# Mutational analysis of a nanobody designed against a fungal DRBM domain-containing protein

The target was a DRBM domain-containing protein from Sordariomycetes, possibly represented by a single domain.

Target sequence: MSQQWQSKLQNACQKMQMPPPKFHVVSDRRGGRTAWSCRVEVNGQLIDARFWFDGKNLENAKEDAAEVALNHIISTTSPSSASSRHSIW

Starting nanobody (VHH): EVQLVESGGGLVKPGGSLRLSCAASGFTLDDYITAWFRQAPGKEREFVSAILESGSTFYADSVKGRFTISRDNAKNSLYLQMNSLRAEDTAVYYCARGKPYGYIDWIEFYDYWGQGTLVTVSS

In silico complex, binder last:
């Protein structure tokens, strides 16, 4: 029952001297049912999870957002990235 | 034509392990979100696990740490490794192919289903 991606994101933010990530759970009503997703704030950016989840699996929404955010951080700070933006260090 | 065929079900004692397979045809597995669901007698079909095109995985809370979803793209097959099995894991297990995005643990997200394979966990 681990928060695998949430823990990895927290550790990455700490190592990069960024503020801790902030998770914002969001909901939407579709077809008479409520679906849940998550946005995470990292280094001043809001990053959305990819998917919507049933409320009983809400922790997966946080994990989805954390995975997307961590991959974003890795891609923007990697020297081997094909990004057109330069990292500011 | 899209087909999904499950196999590997059977009788296993509590604490045991079992590996389910799902052979896919008519599509390339890693182009789609694919998942395992299960249905116990008298209950609704419930989400077990999904794997994304990217290889990222999601699990229902009830199976996290015990079940592992994986795939073999060369064989175009989806797998579910089930460890530390319990009586409440007794169900027919289905593999399914999902839509490009949306509600990953909702049954309506999936538009193709296999016939199911029965797993019985009993002394």
């Amino acid at each position: 029952m681990s928060q695998q991606w949430q823990s990895k994101l927290q550790n990455a933010c700490q190592k990069m001297q960024m503020p801790p990530p902030k998770f914002h759970v969001v909901s939407d009503r579709r077809g008479g049912r409520t679906a849940w997703s998550c946005r995470v704030e990292v280094n001043g950016q809001l990053i959305d999870a990819r998917f919507w989840f049933d409320g009983k699996n809400l922790e997966n929404a946080k994990e989805d957002a954390a995975e997307v955010a961590l991959n974003h951080i890795i891609s923007t700070t990697s020297p081997s990235s094909a990004s057109s933006r330069h990292s500011i260090w | 034509e899209v087909q999904l065929v499950e196999s590997g079900g059977g009788l296993v004692k509590p604490g045991g392990s079992l590996r389910l397979s799902c052979a896919a045809s008519g599509f390339t597995l890693d182009d789609y979100i694919t998942a395992w669901f299960r249905q116990a007698p008298g209950k609704e079909r419930e989400f077990v696990s999904a794997i994304l095109e990217s290889g990222s995985t999601f699990y229902a809370d009830s199976v996290k740490g015990r079940f592992t979803i994986s795939r073999d793209n060369a064989k175009n097959s989806l797998y579910l490794q089930m460890n530390s099995l319990r009586a409440e894991d007794t169900a027919v297990y289905y593999c399914a192919r999902g839509k490009p995005y949306g509600y990953i643990d909702w049954i309506e997200f999936y538009d193709y289903w296999g016939q199911g394979t029965l797993v019985t966990v009993s002394s």

The site comprised a target loop running from Ala49 to Asn57, strand residues including Arg30, Arg33 and Ala35, and helical residues including Asn60, Asp64 and Glu67. Numbering is sequential along each chain, and residues below belong to the nanobody unless assigned to the target.

All structures and outcomes were computed, not measured. Each candidate was made from the best design so far, called the parent.

## I33M + Y103W + I104L

Ile33 in CDR1 lay against target Phe51. In CDR3, Tyr103 contacted target Arg30, Ala35 and Trp52, while Ile104 touched target Phe53 and paired with the backbone of target Trp52. The candidate ranked lower, and the starting design remained the parent. No reliable pose emerged to explain the decline.

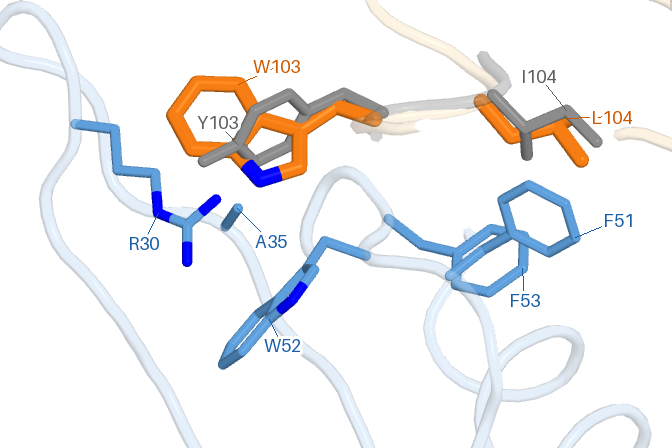
Y103W and I104L near target Arg30, Trp52 and Phe53, with old side chains gray, new ones orange and target residues blue. Here and below, any dashes link polar atoms that lie close in one sampled model; the text follows the consensus of the predictions, so the two can differ.

## L52S + F58Y + Y101R

In CDR2, Leu52 rested on target Phe51, and Phe58 on target Phe53, Asn60 and Asp64. Tyr101 in CDR3 grazed target Phe51. Predicted binding was far stronger, and this candidate became the parent.

Ser52 still touched target Phe51. Tyr58 added packing there and a hydrogen bond to target Arg50, while Arg101 lay against both residues. Ser54 and Ser56 also gained hydrogen bonds to target Arg50, although framework Lys64 lost its bond to target Asn60. Surrounding the arginine with hydroxyl groups plausibly helped, but no mutation could be credited alone.

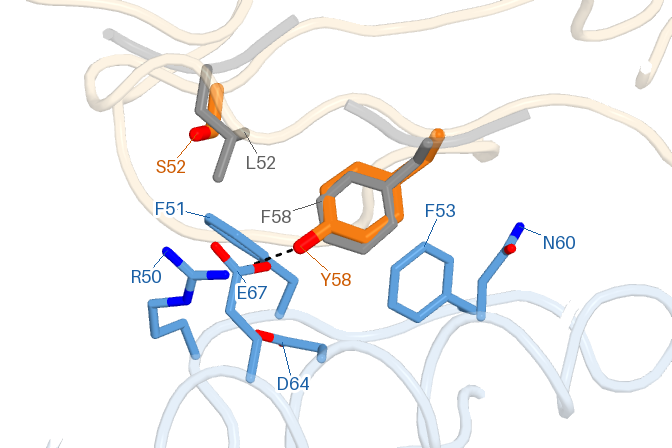
F58Y and L52S near target Arg50, Phe51 and Phe53.

## G102P + D105E

Gly102 paired with the backbone of target Trp52. Asp105 lay against target Phe53 and hydrogen-bonded to the target's Asn57 and Asp54 backbone. The calculation strongly disfavored this candidate. It could not be placed with confidence, leaving open whether the rigid proline, the longer acid or their combination was responsible.

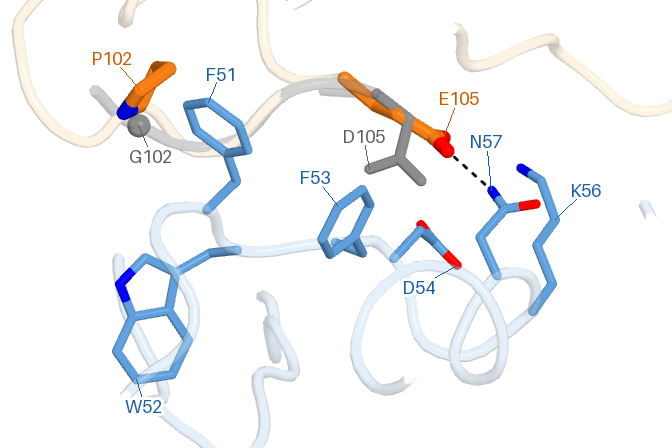
D105E and G102P near target Trp52, Asp54 and Asn57.

## Y103R + I104V

Tyr103 hydrogen-bonded to target Asp28 and Arg30, and Ile104 packed against target Phe51 and Phe53. The candidate was a far poorer predicted binder. Val104 preserved the isoleucine's contacts, while Arg103 formed a salt bridge with target Asp28 but sat close to target Arg30, which lost its contact with Trp106. Repulsion between the arginines may have outweighed the new bridge.

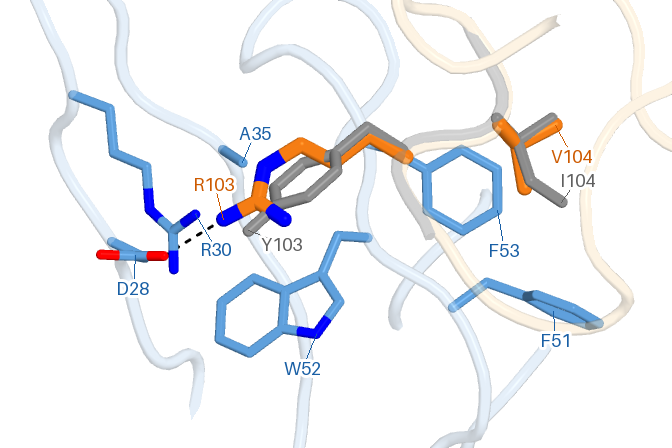
Y103R and I104V near target Asp28, Arg30 and Phe53.

## Y58E + D105V + W106Y

Tyr58 engaged target Arg50, Phe51, Phe53 and the helix, Asp105 held target Asp54 and Asn57, and Trp106 covered target Arg30, Arg33 and Ala35. The candidate ranked far lower. No dependable pose was obtained, but removing both an aromatic surface at 58 and hydrogen-bond acceptors at 105 was a plausible cause.

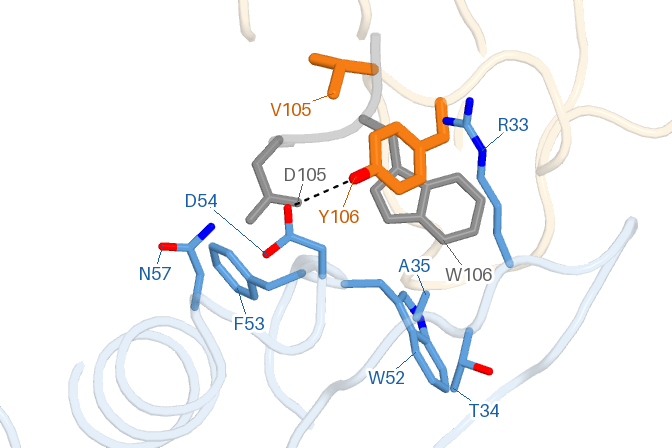
W106Y and D105V near target Arg33, Asp54 and Asn57.

## R101G + W106Y + F109Y

Arg101 lay along target Arg50 and Phe51, Trp106 covered target Arg30, Arg33 and Ala35, and Phe109 had no consistent partner. Predicted binding was essentially unchanged, so the parent was retained. Gly101 and Tyr109 only brushed the target, but Tyr106 hydrogen-bonded to the backbone of target Thr34, Phe53 and Asp54. These bonds may have offset the packing lost at 101.

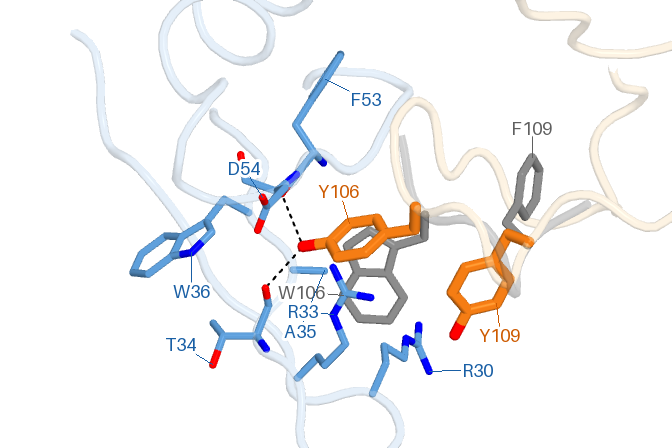
W106Y and F109Y near target Arg30, Thr34, Phe53 and Asp54.

## S52T + D105N

Ser52 touched target Phe51, and Asp105 fitted against target Phe53, Asp54 and Asn57. By the model, this candidate was much less likely to bind. Thr52 kept its contact, but Asn105 retained only target Asp54. Ser56 and Tyr58 lost their bonds to target Arg50, which paired with Glu53 instead. The neutral amide may have held the target loop less well, although threonine could also have contributed.

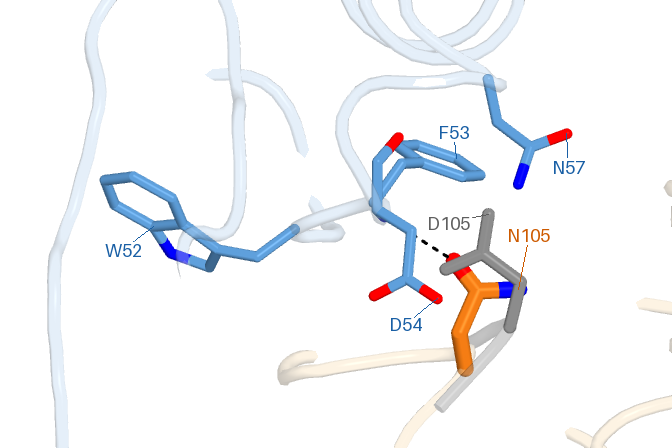
D105N near target Phe53, Asp54 and Asn57.

## S56Q + W106D

Ser56 hydrogen-bonded to target Arg50 and Glu67, while Trp106 rested on target Arg30, Arg33 and Ala35. The candidate ranked about level with the parent and was not carried forward. In a shifted pose, Gln56 made only glancing contacts, while Asp106 and Glu53 formed salt bridges with target Arg30 and Arg50, respectively. Charge pairing perhaps compensated for the lost packing and hydrogen bonds.

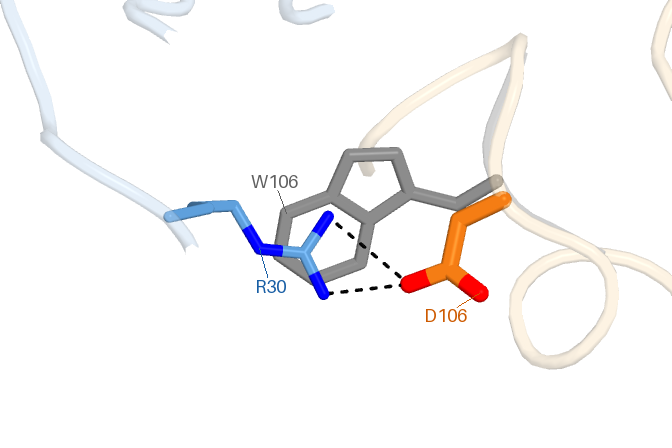
W106D near target Arg30, with the parent superimposed on the new pose.

## I33L + D105E

Ile33 contacted target Phe51, and Asp105 hydrogen-bonded to the target's Asp54 backbone and Asn57. The calculation favored this candidate, which became the parent.

Leu33 and Glu105 preserved those interactions, although the glutamate lay near the like charge of target Asp54. Elsewhere, Glu53 and Arg101 gained salt bridges with target Arg50 and Asp28, respectively, and Ser54 bonded to target Glu67, while Ser56 and Tyr58 released target Arg50. The gain may have come from this redistribution, as the mutated residues' own contacts did not explain it.

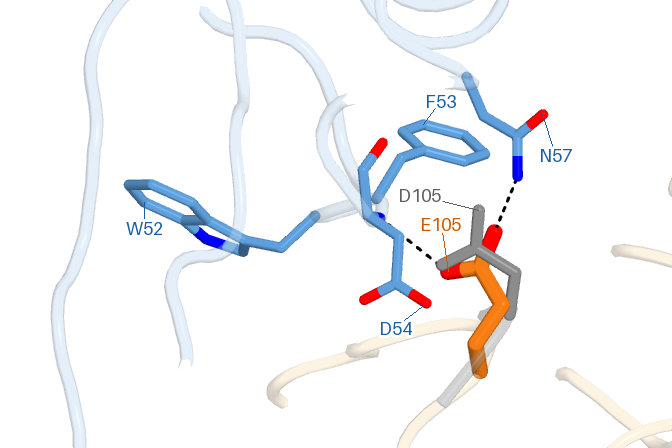
D105E near target Asp54 and Asn57.

## I104D + W106D + E108D

Ile104 sat against target Phe51 and Phe53, Trp106 spanned the target's strand residues and bonded to its Asp54, and Glu108 formed a salt bridge with target Arg33. Predicted binding was far weaker. The pose was uncertain, but burying a carboxylate against aromatic rings at 104 would probably have been costly.

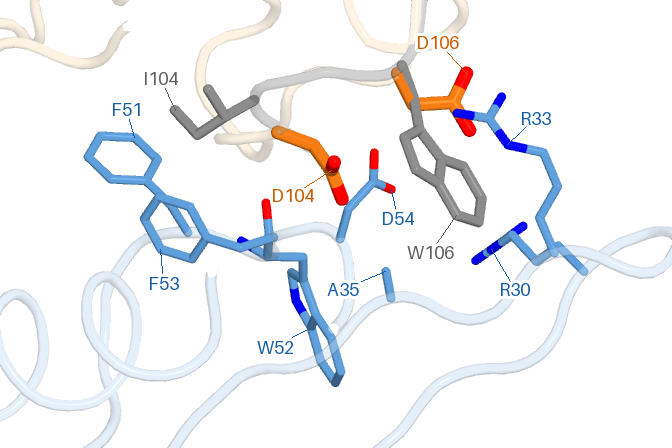
W106D and I104D, superimposed on the parent's pose, near target Arg33, Phe51 and Phe53.

## S52G + Y103W + E108N

Ser52 touched target Phe51, Tyr103 hydrogen-bonded to target Asp28 and Arg30, and Glu108 paired with target Arg33. The candidate ranked far lower and had no trustworthy pose. Tryptophan at 103, bulkier than tyrosine and lacking its hydroxyl, had again accompanied a decline, though never as the sole mutation.

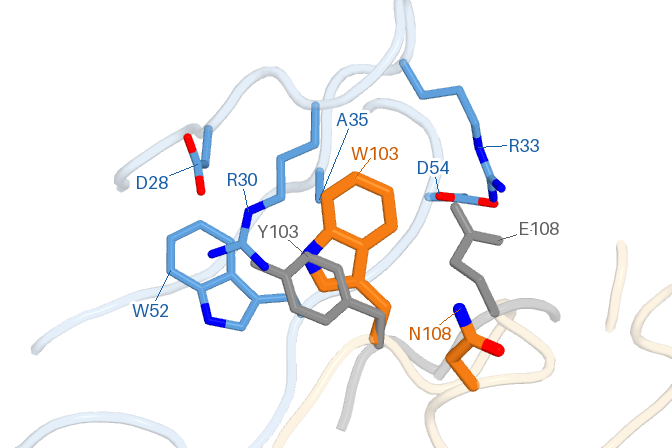
Y103W and E108N near target Asp28, Arg30 and Arg33.

## L33V + R101F + Y103Q

Leu33 met target Phe51, Arg101 paired with target Asp28, and the Tyr103 ring lay against target Ala35 and Trp52. This was a much poorer predicted binder. Its placement was unresolved, so the loss of the charge at 101 and the ring at 103 remained only possible explanations.

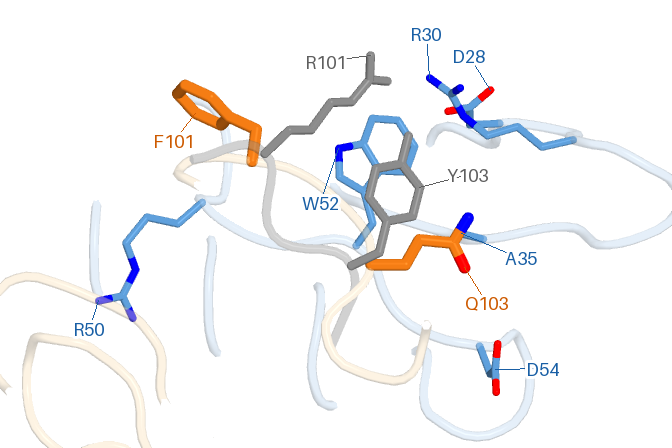
Y103Q and R101F, superimposed on the parent's pose, near target Asp28, Arg30 and Trp52.

## G102P + W106D

Gly102 paired with the backbone of target Trp52, and Trp106 contacted target Arg30, Arg33, Thr34, Ala35 and Asp54. The candidate was strongly disfavored by the calculation. Pro102 kept the backbone bond and added packing against target Phe51, but Asp106 found no stable partner, and Glu105 lost its bond to the target backbone. Losing the tryptophan's contacts without a replacement probably contributed.

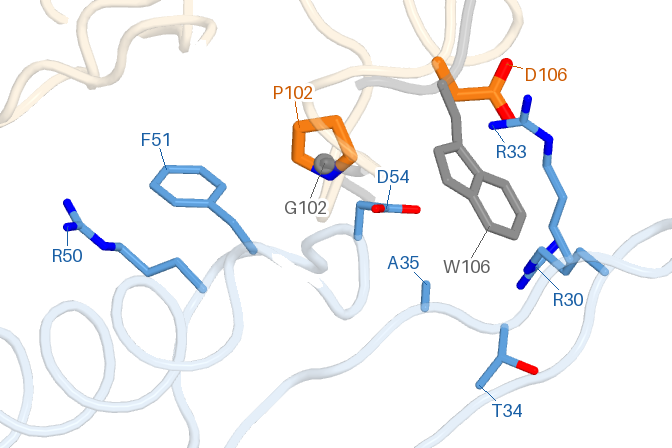
W106D and G102P near target Arg30, Arg33 and Phe51.

## G102P + W106D + F109E

Gly102 bonded to the backbone of target Trp52, Trp106 covered the target's strand residues, and Phe109 leaned on target Arg30. The candidate ranked higher and became the parent.

Pro102 again packed against target Phe51 and Asp106 made only marginal contact, but Glu109 formed a salt bridge with target Arg30. Arg101 moved away from that arginine toward target Ala49 and Arg50. Since only F109E distinguished this candidate from the preceding one, it accounted for the reversal in this background, probably through the new charge pair.

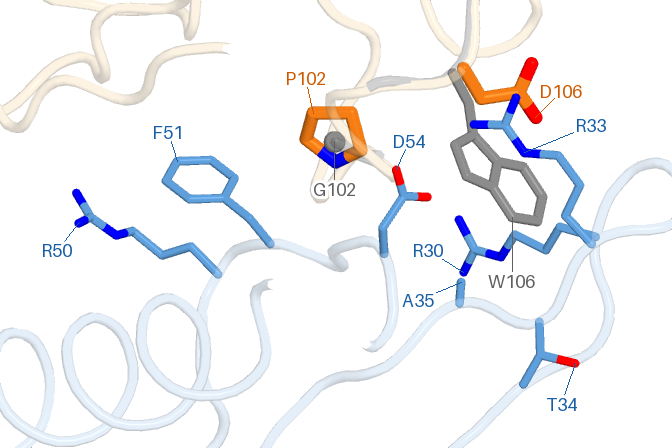
W106D and G102P near target Arg30, Arg50 and Phe51.

## P102G + E105D + D106S

Pro102 rested on target Phe51, Glu105 bonded to target Asp54 and Asn57, and Asp106 skimmed target Arg30 and Arg33. Predicted binding was much weaker. Gly102 bonded to the backbone of target Arg50 and Trp52 but lacked the proline's packing. Asp105 and Ser106 engaged target Arg33, while Tyr103 lost packing against target Arg33 and Phe53. The new polar contacts apparently did not repay these losses.

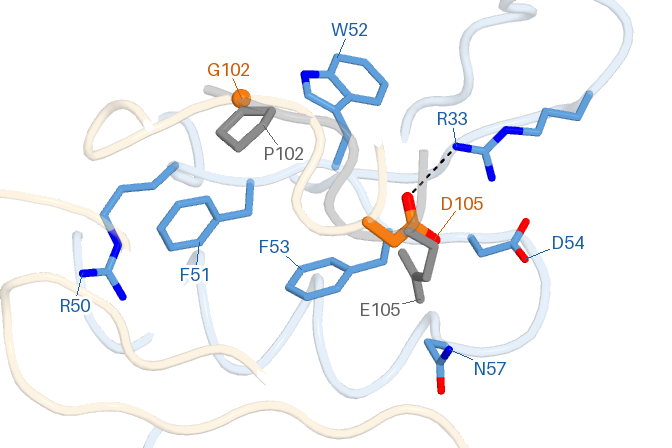
E105D and P102G near target Arg33, Phe51 and Asp54.

## P102G + E105G + E109N

Pro102 contacted target Phe51, Glu105 held target Asp54 and Asn57, and Glu109 paired with target Arg30. The model made this candidate far less likely to bind. Gly102 offered only backbone bonds, Gly105 scarcely reached the target, and Asn109 disengaged. Asp106 took over the bridge to target Arg30, which seemingly could not offset the contacts lost at 102, 103 and 105.

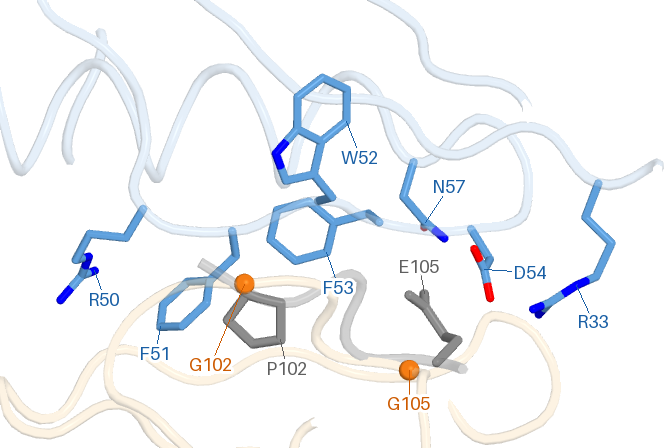
E105G and P102G near target Phe51, Asp54 and Asn57.

## D30S + E105D + D106Y

Asp30 in CDR1 had no lasting contact, Glu105 bonded to target Asp54 and Asn57, and Asp106 lay at the fringe of target Arg30 and Arg33. The candidate ranked far lower. Ser30 remained unengaged, Asp105 formed a salt bridge with target Arg33, and Tyr106 packed against that arginine. Tyr103 lost contacts with target Arg33, Phe53 and Asp54, suggesting a poorer CDR3 fit even with Pro102 retained.

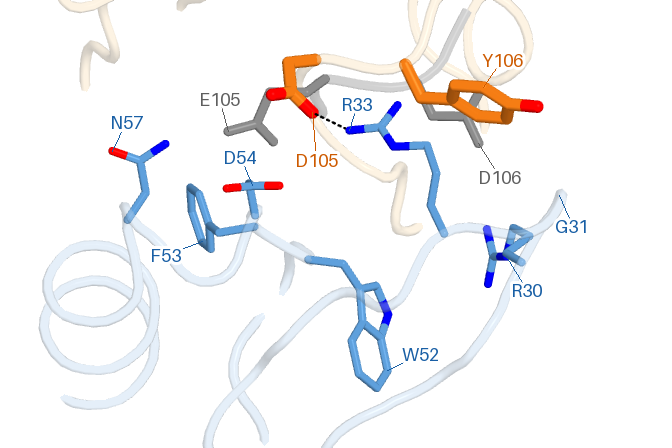
E105D and D106Y near target Arg33, Asp54 and Asn57.

## S52T + P102G + E105D

Ser52 and Pro102 both touched target Phe51, while Glu105 hydrogen-bonded to target Asp54 and Asn57. This was a far poorer predicted binder. Thr52 kept its contact and Asp105 preserved the hydrogen bonds, but the pose shifted. Neither Gly102 nor Leu33 packed against target Phe51, and Glu53 lost its bridge to target Arg50. Reduced cover of the phenylalanine was a plausible cause.

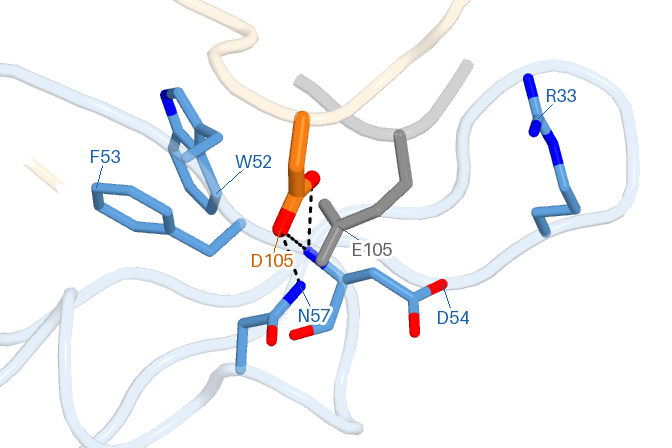
E105D near target Phe53, Asp54 and Asn57.

## The final design and the target's preferences

The best design was the G102P + W106D + F109E candidate, which also inherited L52S + F58Y + Y101R and I33L + D105E. It ranked far above the starting nanobody, and its interface was predicted with confidence.

Final sequence: EVQLVESGGGLVKPGGSLRLSCAASGFTLDDYLTAWFRQAPGKEREFVSAISESGSTYYADSVKGRFTISRDNAKNSLYLQMNSLRAEDTAVYYCARGKPRPYIEDIEEYDYWGQGTLVTVSS

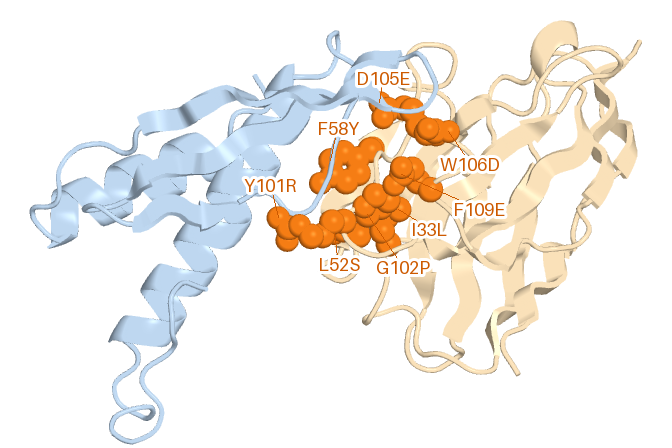
The final complex, with the target pale blue, the nanobody pale orange and side chains that differ from the start as orange spheres.

The predictions favored a largely nonpolar enclosure of target Phe51 and Phe53, built from aliphatic residues at 33 and 104, tyrosine at 58, proline at 102 and a small serine at 52. Positions 102 and 104 also paired with the backbone of target Trp52. Tyrosine at 103 linked the target's strand and loop surfaces, and every candidate that replaced it ranked lower.

Around this core, the calculation favored glutamates at 53 and 109 for target Arg50 and Arg30, serines at 54 and 56 for target Glu67, and arginine at 101 for target Asp48. Position 105 suited an acid that reached the target's Asp54 backbone and Asn57, preferably glutamate in the final background.

The predictions argued against acids at 58 or 104, arginine at 103 and neutral residues at 105, although each was tested only alongside other mutations. Position 106 was more tolerant, but candidates lacking its tryptophan held their rank only when tyrosine supplied new contacts or an acid paired with target Arg30.